A nanobody against a DUF4873 domain-containing protein, mutation by mutation

Our target is a DUF4873 domain-containing protein from an Acidimicrobiia bacterium, numbered here from the first residue shown: MSYQGYVRVIGEGGNILDVVEASLGAIDHPGHRWGGTMIVWSGGALDGKTMMVDLEVPGSFRAPALILPGPVSGKQRQVSVLGSGDSPFGS
Our binder, the first template, is a nanobody, also numbered straight along its chain: QVQLVESGGGLVQAGDSLTLSCAASGRTFGVGNMGWFRQHPGKEREFVASITTSDGETYYADSVKGRFTISRDDVKNMVYLQMNSLKPEDTAVYYCAAWRLLSPSNPGNLKFYWGQGTQVTVSS

Predicted structure:
């Protein structure tokens, strides 16, 4: 019930905004059953963004998620993922 | 072991200001994210604002940008939400939250810590 690997981050209009390394699984949130983190490059399309996106795990459906910026370490930012609906990597 | 206690909620009129406070115990300021979520009647909790511990950068939901300001006091282990120009649609239970990745060996596991909530009611 977890996924570690690359995901496509899909924005408004179906555009691929980025392909990033993610760690996804079950989370303890009353409105979001799955989520985790993504690692993004400083200055990239997702850096500093709070937005709804779709995440595409390879071989699975696109799943909606809210992304929230997190701590910076060097040239990378940790981004929190709060998924909606069914998890795209199992339940 | 993180405990969060909110205060400062109440009944106000549209256009008023309120400051919510969140007292944290434990080591929440060193390693993660803190912020506020709110729950409107009959709806799920939604993101309001966050502040990161690494650089103190702040982030806001579009519905509150320009009206709400999140801040922190690391000495007192406090997080604040200054709410200006309040509207009836801001009526909700406001929850202080802290979240971080629990462990490198448990991928995808964001741990959320929640306060008990404080009611904000904005009458027209």
């Amino acid at each position: 019930m977890s996924y570690q690997g690359y995901v496509r981050v899909i924005g408004e209009g179906g555009n691929i905004l980025d392909v990033v390394e993610a760690s996804l699984g079950a989370i303890d949130h009353p409105g979001h059953r799955w989520g985790g983190t993504m690692i993004v490059w400083s200055g990239g399309a997702l850096d500093g963004k709070t937005m709804m996106v779709d995440l595409e795990v390879p071989g699975s459906f696109r799943a909606p998620a809210l992304i929230l910026p997190g701590p910076v370490s060097g040239k990378q930012r940790q981004v929190s993922v709060l998924g909606s609906g069914d998890s795209p990597f199992g339940s | 072991q993180v405990q969060l206690v909110e205060s400062g909620g109440g009944l106000v009129q549209a256009g008023d200001s309120l400051t919510l406070s969140c007292a944290a115990s434990g080591r929440t300021f060193g390693v993660g994210n803190m912020g506020w979520f709110r729950q409107h009647p009959g709806k799920e909790r939604e993101f309001v604002a966050s502040i990161t511990t690494s650089d103190g950068e702040t982030y806001y939901a579009d519905s509150v940008k320009g009206r709400f300001t999140i801040s922190r006091d690391d000495v007192k282990n406090m997080v604040y939400l200054q709410m200006n120009s309040l509207k009836p649609e801001d009526t909700a239970v406001y929850y202080c939250a802290a979240w971080r990745l629990l462990s490198p060996s448990n991928p995808g596991n964001l741990k959320f810590y929640w306060g008990q909530g404080t009611q904000v009611t904005v009458s027209s």
Nothing here was measured: the complexes are predicted structures, and each verdict on binding comes from how well the predicted interface scores.

The first candidate carries p.Phe112Tyr, in CDR3. In the template, Phe112 packs on the target's His29 and Leu82. The mutation adds a single hydroxyl to the ring. It is predicted to be strongly deleterious, so the template stays as it is. The model finds no reliable placement for Tyr112, so there are no new contacts to read. A likely reason is that the hydroxyl brings polarity to a contact that suits a purely hydrophobic ring.

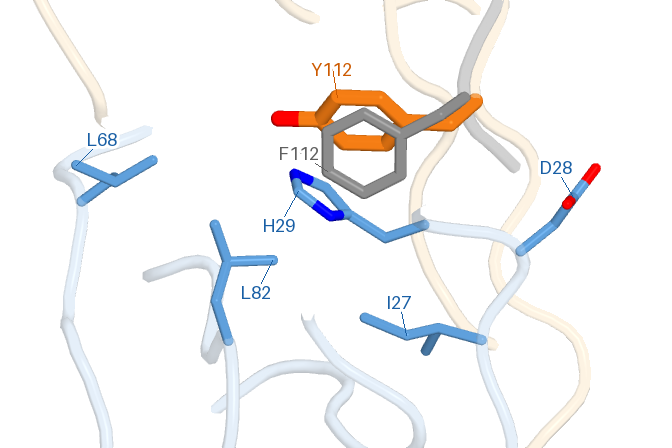
p.Phe112Tyr laid onto the earlier design's pose, with the old side chain in gray, the new one in orange and target residues in blue, including Ile27, His29 and Leu82. These views use one predicted model apiece and draw its polar contacts as dashes; the text goes by what most predictions agree on, which may be fewer bonds.

The next candidate pairs p.Tyr59Glu in CDR2 with p.Asn109Glu in CDR3. Tyr59 packs on the target's Gly48 and Pro69 and hydrogen-bonds to its Arg77, while Asn109 only grazes Ala26. Together, the mutations make a much poorer predicted binder, and the template is kept. Neither glutamate is placed with confidence. Losing the aromatic ring at 59 probably hurts, though the pair can't tell us how much each change contributes.

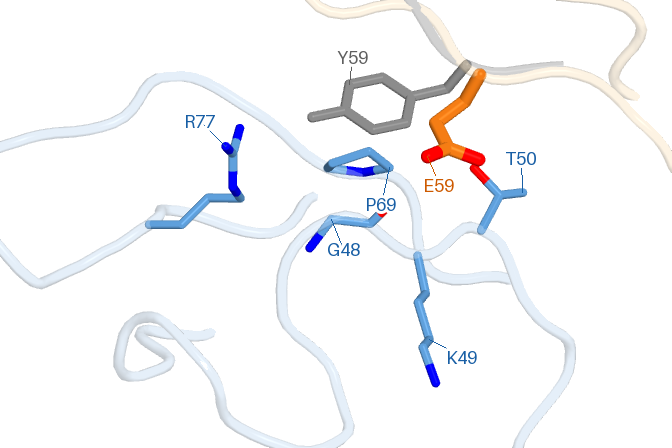
p.Tyr59Glu, shown with the target's Gly48, Pro69 and Arg77.

Now position 59 alone, with p.Tyr59Asp. The old residue is the same tyrosine, resting on Gly48 and Pro69 and bonded to Arg77. You might hope that an acid would pair with that arginine. Yet this candidate is predicted to diminish binding severely, and the template doesn't change. Asp59 has no dependable position in the model. The inference is that a short, charged side chain can't replace the packing surface of the ring, even with an arginine nearby.

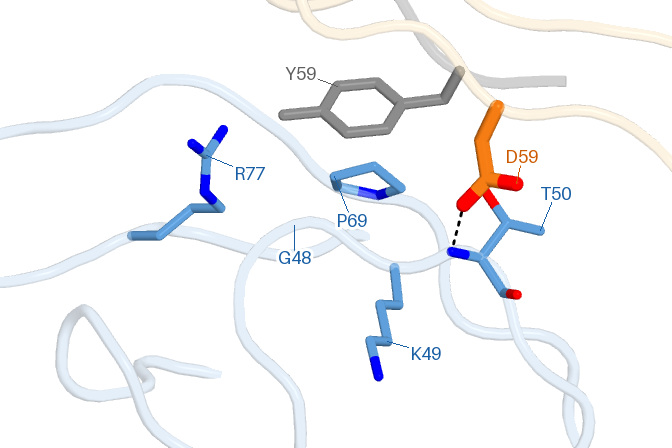
p.Tyr59Asp, shown with the target's Gly48, Pro69 and Arg77.

We move to CDR1 and p.Asn33Trp. Asn33 makes only light contact with the target's Pro69, Gly70, Pro71 and Ser80. The tryptophan is predicted to boost binding, and this candidate becomes the template. Trp33 packs along Pro69, Gly70, Pro71, Gln78, Val79 and Ser80. Its side chain also hydrogen-bonds to Ser80 and to the backbone of Leu68 and Pro69. There is a price in CDR2: Ser54 loses its packing on Pro71 and its bond to the Val72 backbone, and Asp55 loses its salt bridge with Arg77. The broad aromatic surface likely more than repays that.

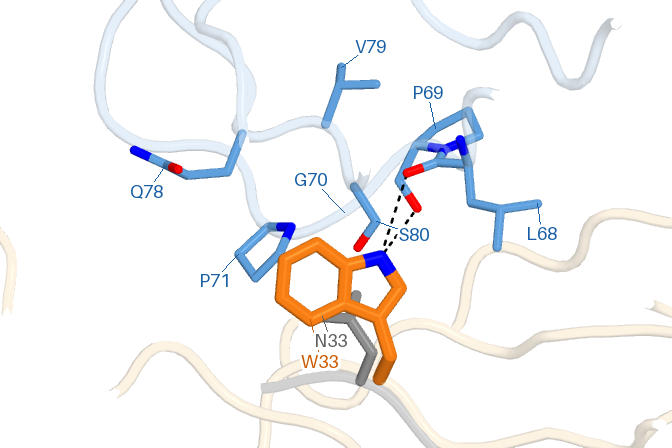
p.Asn33Trp, shown with target residues Leu68 to Pro71 and Gln78 to Ser80.

With Trp33 in place, the next candidate combines p.Tyr59Phe and p.Leu110Ile. Tyr59 still packs on Gly48 and Pro69 and bonds to Arg77; Leu110, in CDR3, packs on the target's Gly36 and Ser80. The result is a poorer predicted binder, and the template holds. Phe59 keeps the packing but not the bond to Arg77, and Ile110 keeps its contacts and adds Thr37. Elsewhere, Trp33 loses its bond to the Leu68 backbone and its packing on Ser80, and Trp99 comes off Leu68. Those losses fit the verdict, but we can't assign them to either mutation.

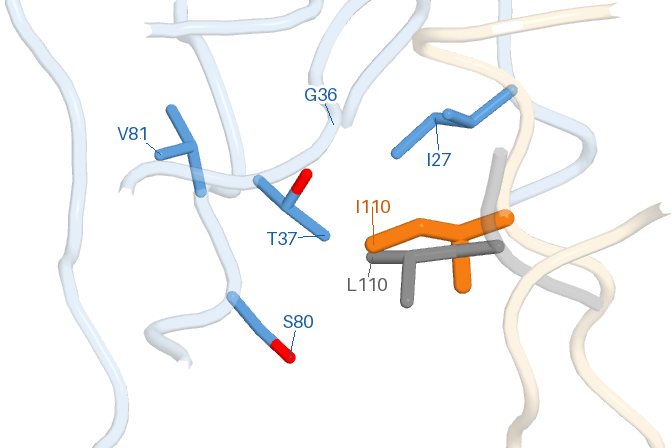
p.Leu110Ile, shown with the target's Gly36, Thr37 and Ser80.

Here we have p.Ser105Glu with p.Leu110Val, both in CDR3. Ser105 has no steady contact with the target, and Leu110 packs on Gly36 and Ser80. This candidate is a far poorer predicted binder; the template remains. Glu105 still reaches nothing. Val110, a smaller side chain, keeps Gly36 but loses Ser80, and Trp33 again gives up its bond to the Leu68 backbone. These contact changes look modest beside so large a drop, so part of it goes unexplained.

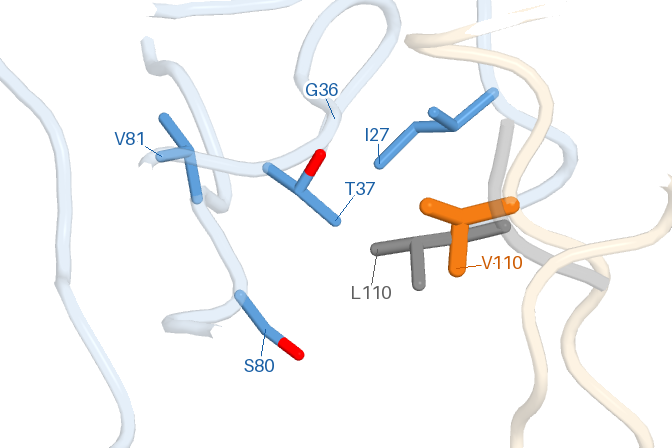
p.Leu110Val, shown with the target's Ile27, Gly36 and Ser80.

Back to CDR2, for p.Thr52Val with p.Ser54Thr. Thr52 packs on the target's Gly70, and Ser54 now just brushes Pro71 and Val72. The pair is predicted to be beneficial, and both mutations enter the template. Val52 packs on Pro71 as well as Gly70, while Thr54 touches Pro71 only lightly. Binder residue Val31 also gains packing on Pro71, though Leu110 loses Ser80. Swapping a hydroxyl for a methyl plausibly suits the proline, but so far the two mutations have only been seen together.

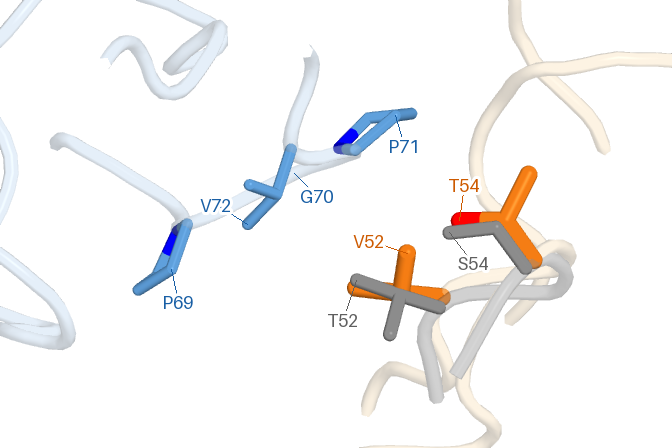
p.Thr52Val and p.Ser54Thr, shown with the target's Gly70, Pro71 and Val72.

The following candidate puts leucine at two CDR2 positions, p.Val52Leu and p.Tyr59Leu. Val52 packs on Gly70 and Pro71. Tyr59 packs on Gly48 and Pro69, although in this template it no longer bonds to Arg77. The double change is predicted to be severely deleterious, so the template stands. Neither leucine is confidently placed. Loss of the ring at 59 is a reasonable suspect, but the extra length at 52 could matter too.

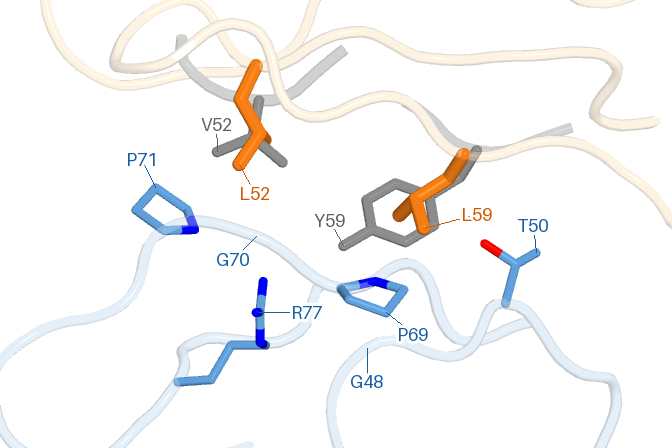
p.Val52Leu and p.Tyr59Leu, shown with the target's Gly48, Pro69, Gly70 and Pro71.

Next come p.Val52Ser and p.Asp55Gln. Val52 has the same packing on Gly70 and Pro71, and Asp55 sits at the edge, just reaching Val72. Predicted binding falls sharply, and the template is unchanged. Gln55 actually gains contacts, packing on Val72 and hydrogen-bonding to its backbone through the side chain. Ser52, however, loses Pro71, and framework residue Phe37 loses its packing on His29. The smaller, polar serine probably gives Pro71 too little to pack against, though the mutations aren't separated.

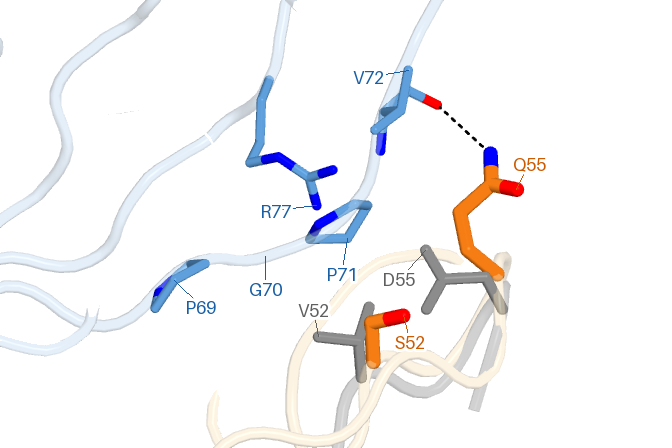
p.Val52Ser and p.Asp55Gln, shown with the target's Gly70, Pro71 and Val72.

A single mutation follows, p.Val52Thr, which restores the original residue at 52 while leaving Thr54 in place. Val52 is the residue packed on Gly70 and Pro71. The candidate is a poorer predicted binder, and valine stays in the template. Thr52 keeps Gly70 but loses Pro71; Val31 loses Pro71 too, and Phe37 loses His29. Threonine and valine are close in size, so the likely difference is polarity. This also isolates position 52 from the earlier pair: with Thr54 present, valine is favored over threonine.

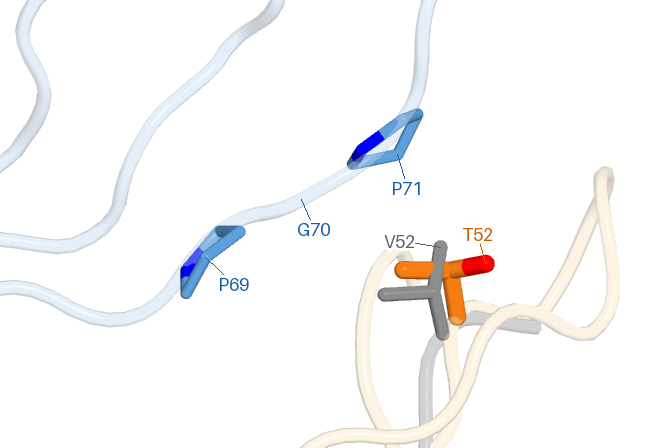
p.Val52Thr, shown with the target's Pro69, Gly70 and Pro71.

Consider both tryptophans at once: p.Trp33Leu in CDR1 and p.Trp99Tyr in CDR3. Trp33 has the broad packing and hydrogen bonds described earlier, while Trp99 packs on the target's Leu68 and bonds to Ser80. This candidate is predicted to bind far less well, and the template keeps both tryptophans. The model settles on no firm position for either new residue. Both changes shrink a large aromatic side chain, which probably costs contact area, but their shares remain unknown.

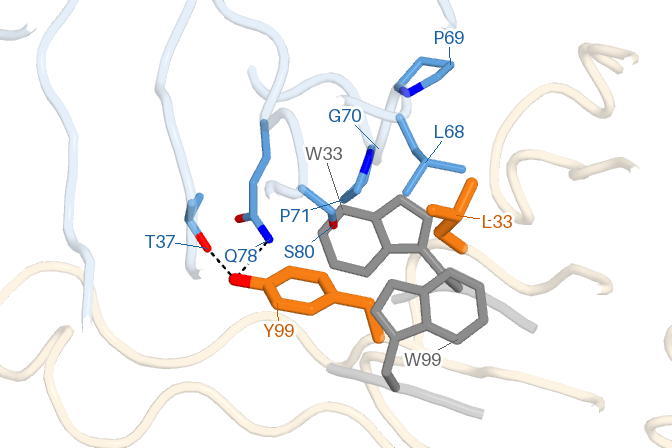
p.Trp33Leu and p.Trp99Tyr, shown with the target's Leu68, Pro69, Pro71 and Ser80.

At position 52 again, we try p.Val52Tyr alone. Valine's contacts are still Gly70 and Pro71, and tyrosine offers a ring that might stack on the proline. It is nonetheless a much poorer predicted binder, and the template is retained. Tyr52 has no trustworthy placement. The simplest inference is size: the ring may be too bulky for the space valine fills.

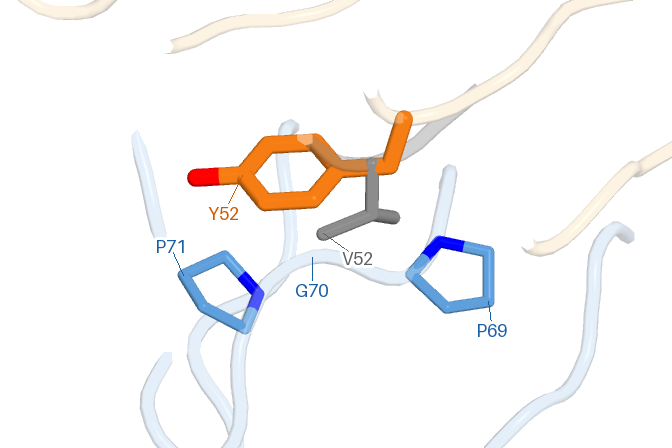
p.Val52Tyr, shown with the target's Pro69, Gly70 and Pro71.

The next candidate joins p.Val31Thr in CDR1 to p.Gly108Ile in CDR3. Val31 packs on Pro71, and Gly108 makes a backbone-to-backbone hydrogen bond with the target's Ser23. The pair is predicted to be neutral, and the template is left alone. Thr31 still packs on Pro71. Ile108 loses the bond to Ser23 but packs on Ser2 and Leu24, so a gain and a loss may roughly cancel.

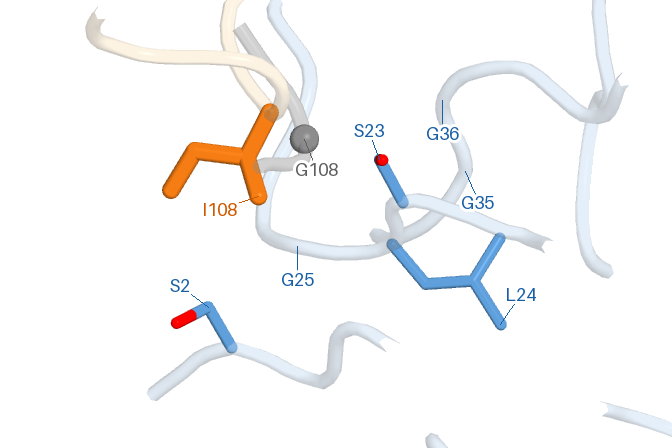
p.Gly108Ile, shown with the target's Ser2, Ser23 and Leu24.

Then p.Ser105Thr, a small change in CDR3 at a residue with no steady target contact. It makes essentially no difference to predicted binding, and serine stays in the template. Thr105 doesn't reach the target either, which fits the flat result.

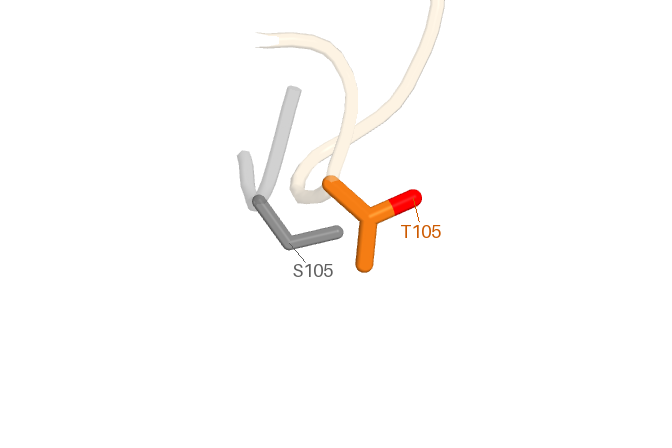
p.Ser105Thr, with no target residue close enough to be drawn.

Two tyrosines arrive together in p.Val52Tyr and p.Phe112Tyr. Val52 packs on Gly70 and Pro71; Phe112 now packs on Ile27, Asp28, His29 and Leu82. The candidate is predicted to be strongly deleterious, and the template is untouched. Neither tyrosine is placed reliably. Each mutation also did badly alone, Phe112Tyr in the starting design and Val52Tyr in this template, so bulk at 52 and added polarity at 112 remain plausible reasons.

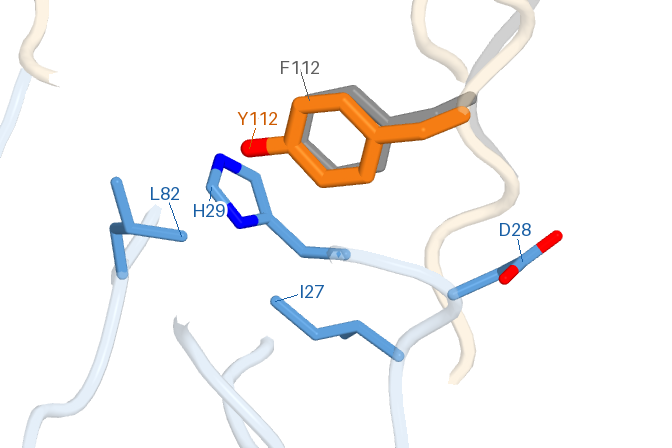
p.Phe112Tyr, shown with the target's Ile27, Asp28, His29 and Leu82.

In CDR3, we now take p.Trp99Leu with p.Leu101Tyr. Trp99 packs on Leu68 and bonds to Ser80, whereas Leu101 only skims Thr37 and Gln78. Predicted binding drops steeply, so the template carries on unaltered. No confident contacts emerge for either residue. Leucine can't make the side-chain hydrogen bond that Trp99 makes to Ser80, which may contribute, but Tyr101 could be at fault as well.

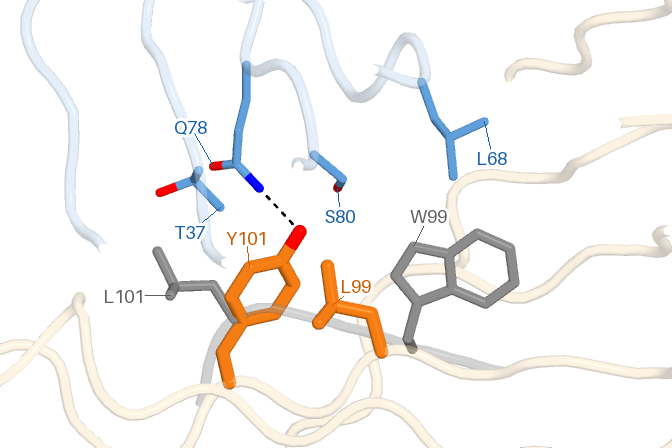
p.Trp99Leu and p.Leu101Tyr, shown with the target's Thr37, Leu68, Gln78 and Ser80.

The last candidate brings p.Tyr59Phe back, this time with p.Leu101Pro. Tyr59 packs on Gly48 and Pro69 without a bond to Arg77, and Leu101 has its slight contact with Thr37 and Gln78. This is a better predicted binder, and both mutations are adopted. Phe59 keeps the same packing, and Pro101 touches the target as lightly as leucine did. The gains lie elsewhere in CDR3: the backbone of Pro107 bonds to Thr37, Gly108 pairs backbone to backbone with Gly25, and the Asn109 side chain bonds to the Ala26 backbone. Pro107 does lose its packing on Gln4. Proline's rigidity may help to steady the loop, but the pair leaves that unproven.

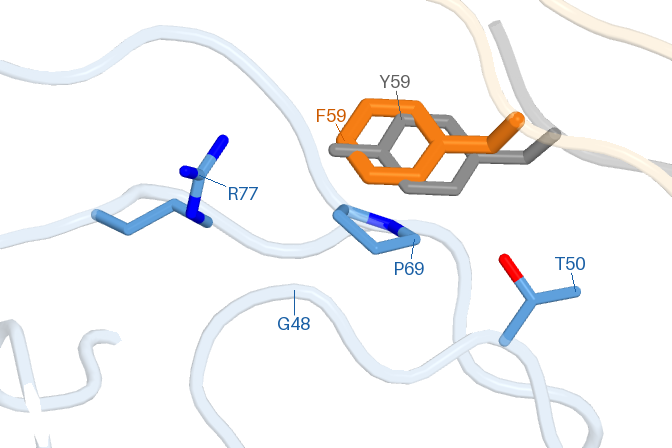
p.Tyr59Phe, shown with the target's Gly48, Pro69 and Arg77.

That candidate is the overall best, a far better predicted binder than the starting design, with Trp33, Val52, Thr54, Phe59 and Pro101 as its changes: QVQLVESGGGLVQAGDSLTLSCAASGRTFGVGWMGWFRQHPGKEREFVASIVTTDGETFYADSVKGRFTISRDDVKNMVYLQMNSLKPEDTAVYYCAAWRPLSPSNPGNLKFYWGQGTQVTVSS

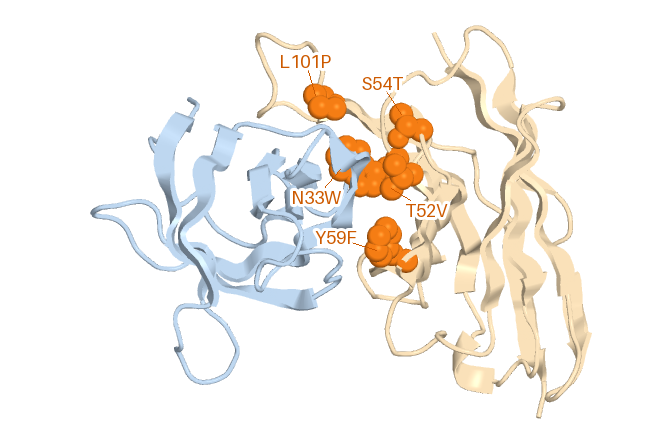
The whole final complex, with the target in pale blue, the binder in pale orange and the side chains that differ from the start as orange spheres.

So what does this target want from a binder? The predictions favor broad, mostly hydrophobic contact along the stretch from Leu68 to Pro71. At binder position 33, they favor tryptophan over asparagine. At 52, they favor valine: threonine is poorer and tyrosine much poorer, while serine and leucine failed only alongside other mutations. At 59, they favor an aromatic ring. Aspartate fails alone, and phenylalanine did worse in one pair and better in another, so its edge over tyrosine is unsettled.

Around His29 and Leu82, position 112 favors phenylalanine, without tyrosine's hydroxyl. Trp99 and Leu110 look worth keeping, but every test of them included a second mutation. The final model also pairs binder Lys111 with Asp28 and Glu57 with Arg77, two charge matches that no candidate tested. Position 105 tolerates threonine and seems to offer little to gain. What the predictions advise against is an acid at 59, polarity or a large ring at 52, and a hydroxyl on the ring at 112.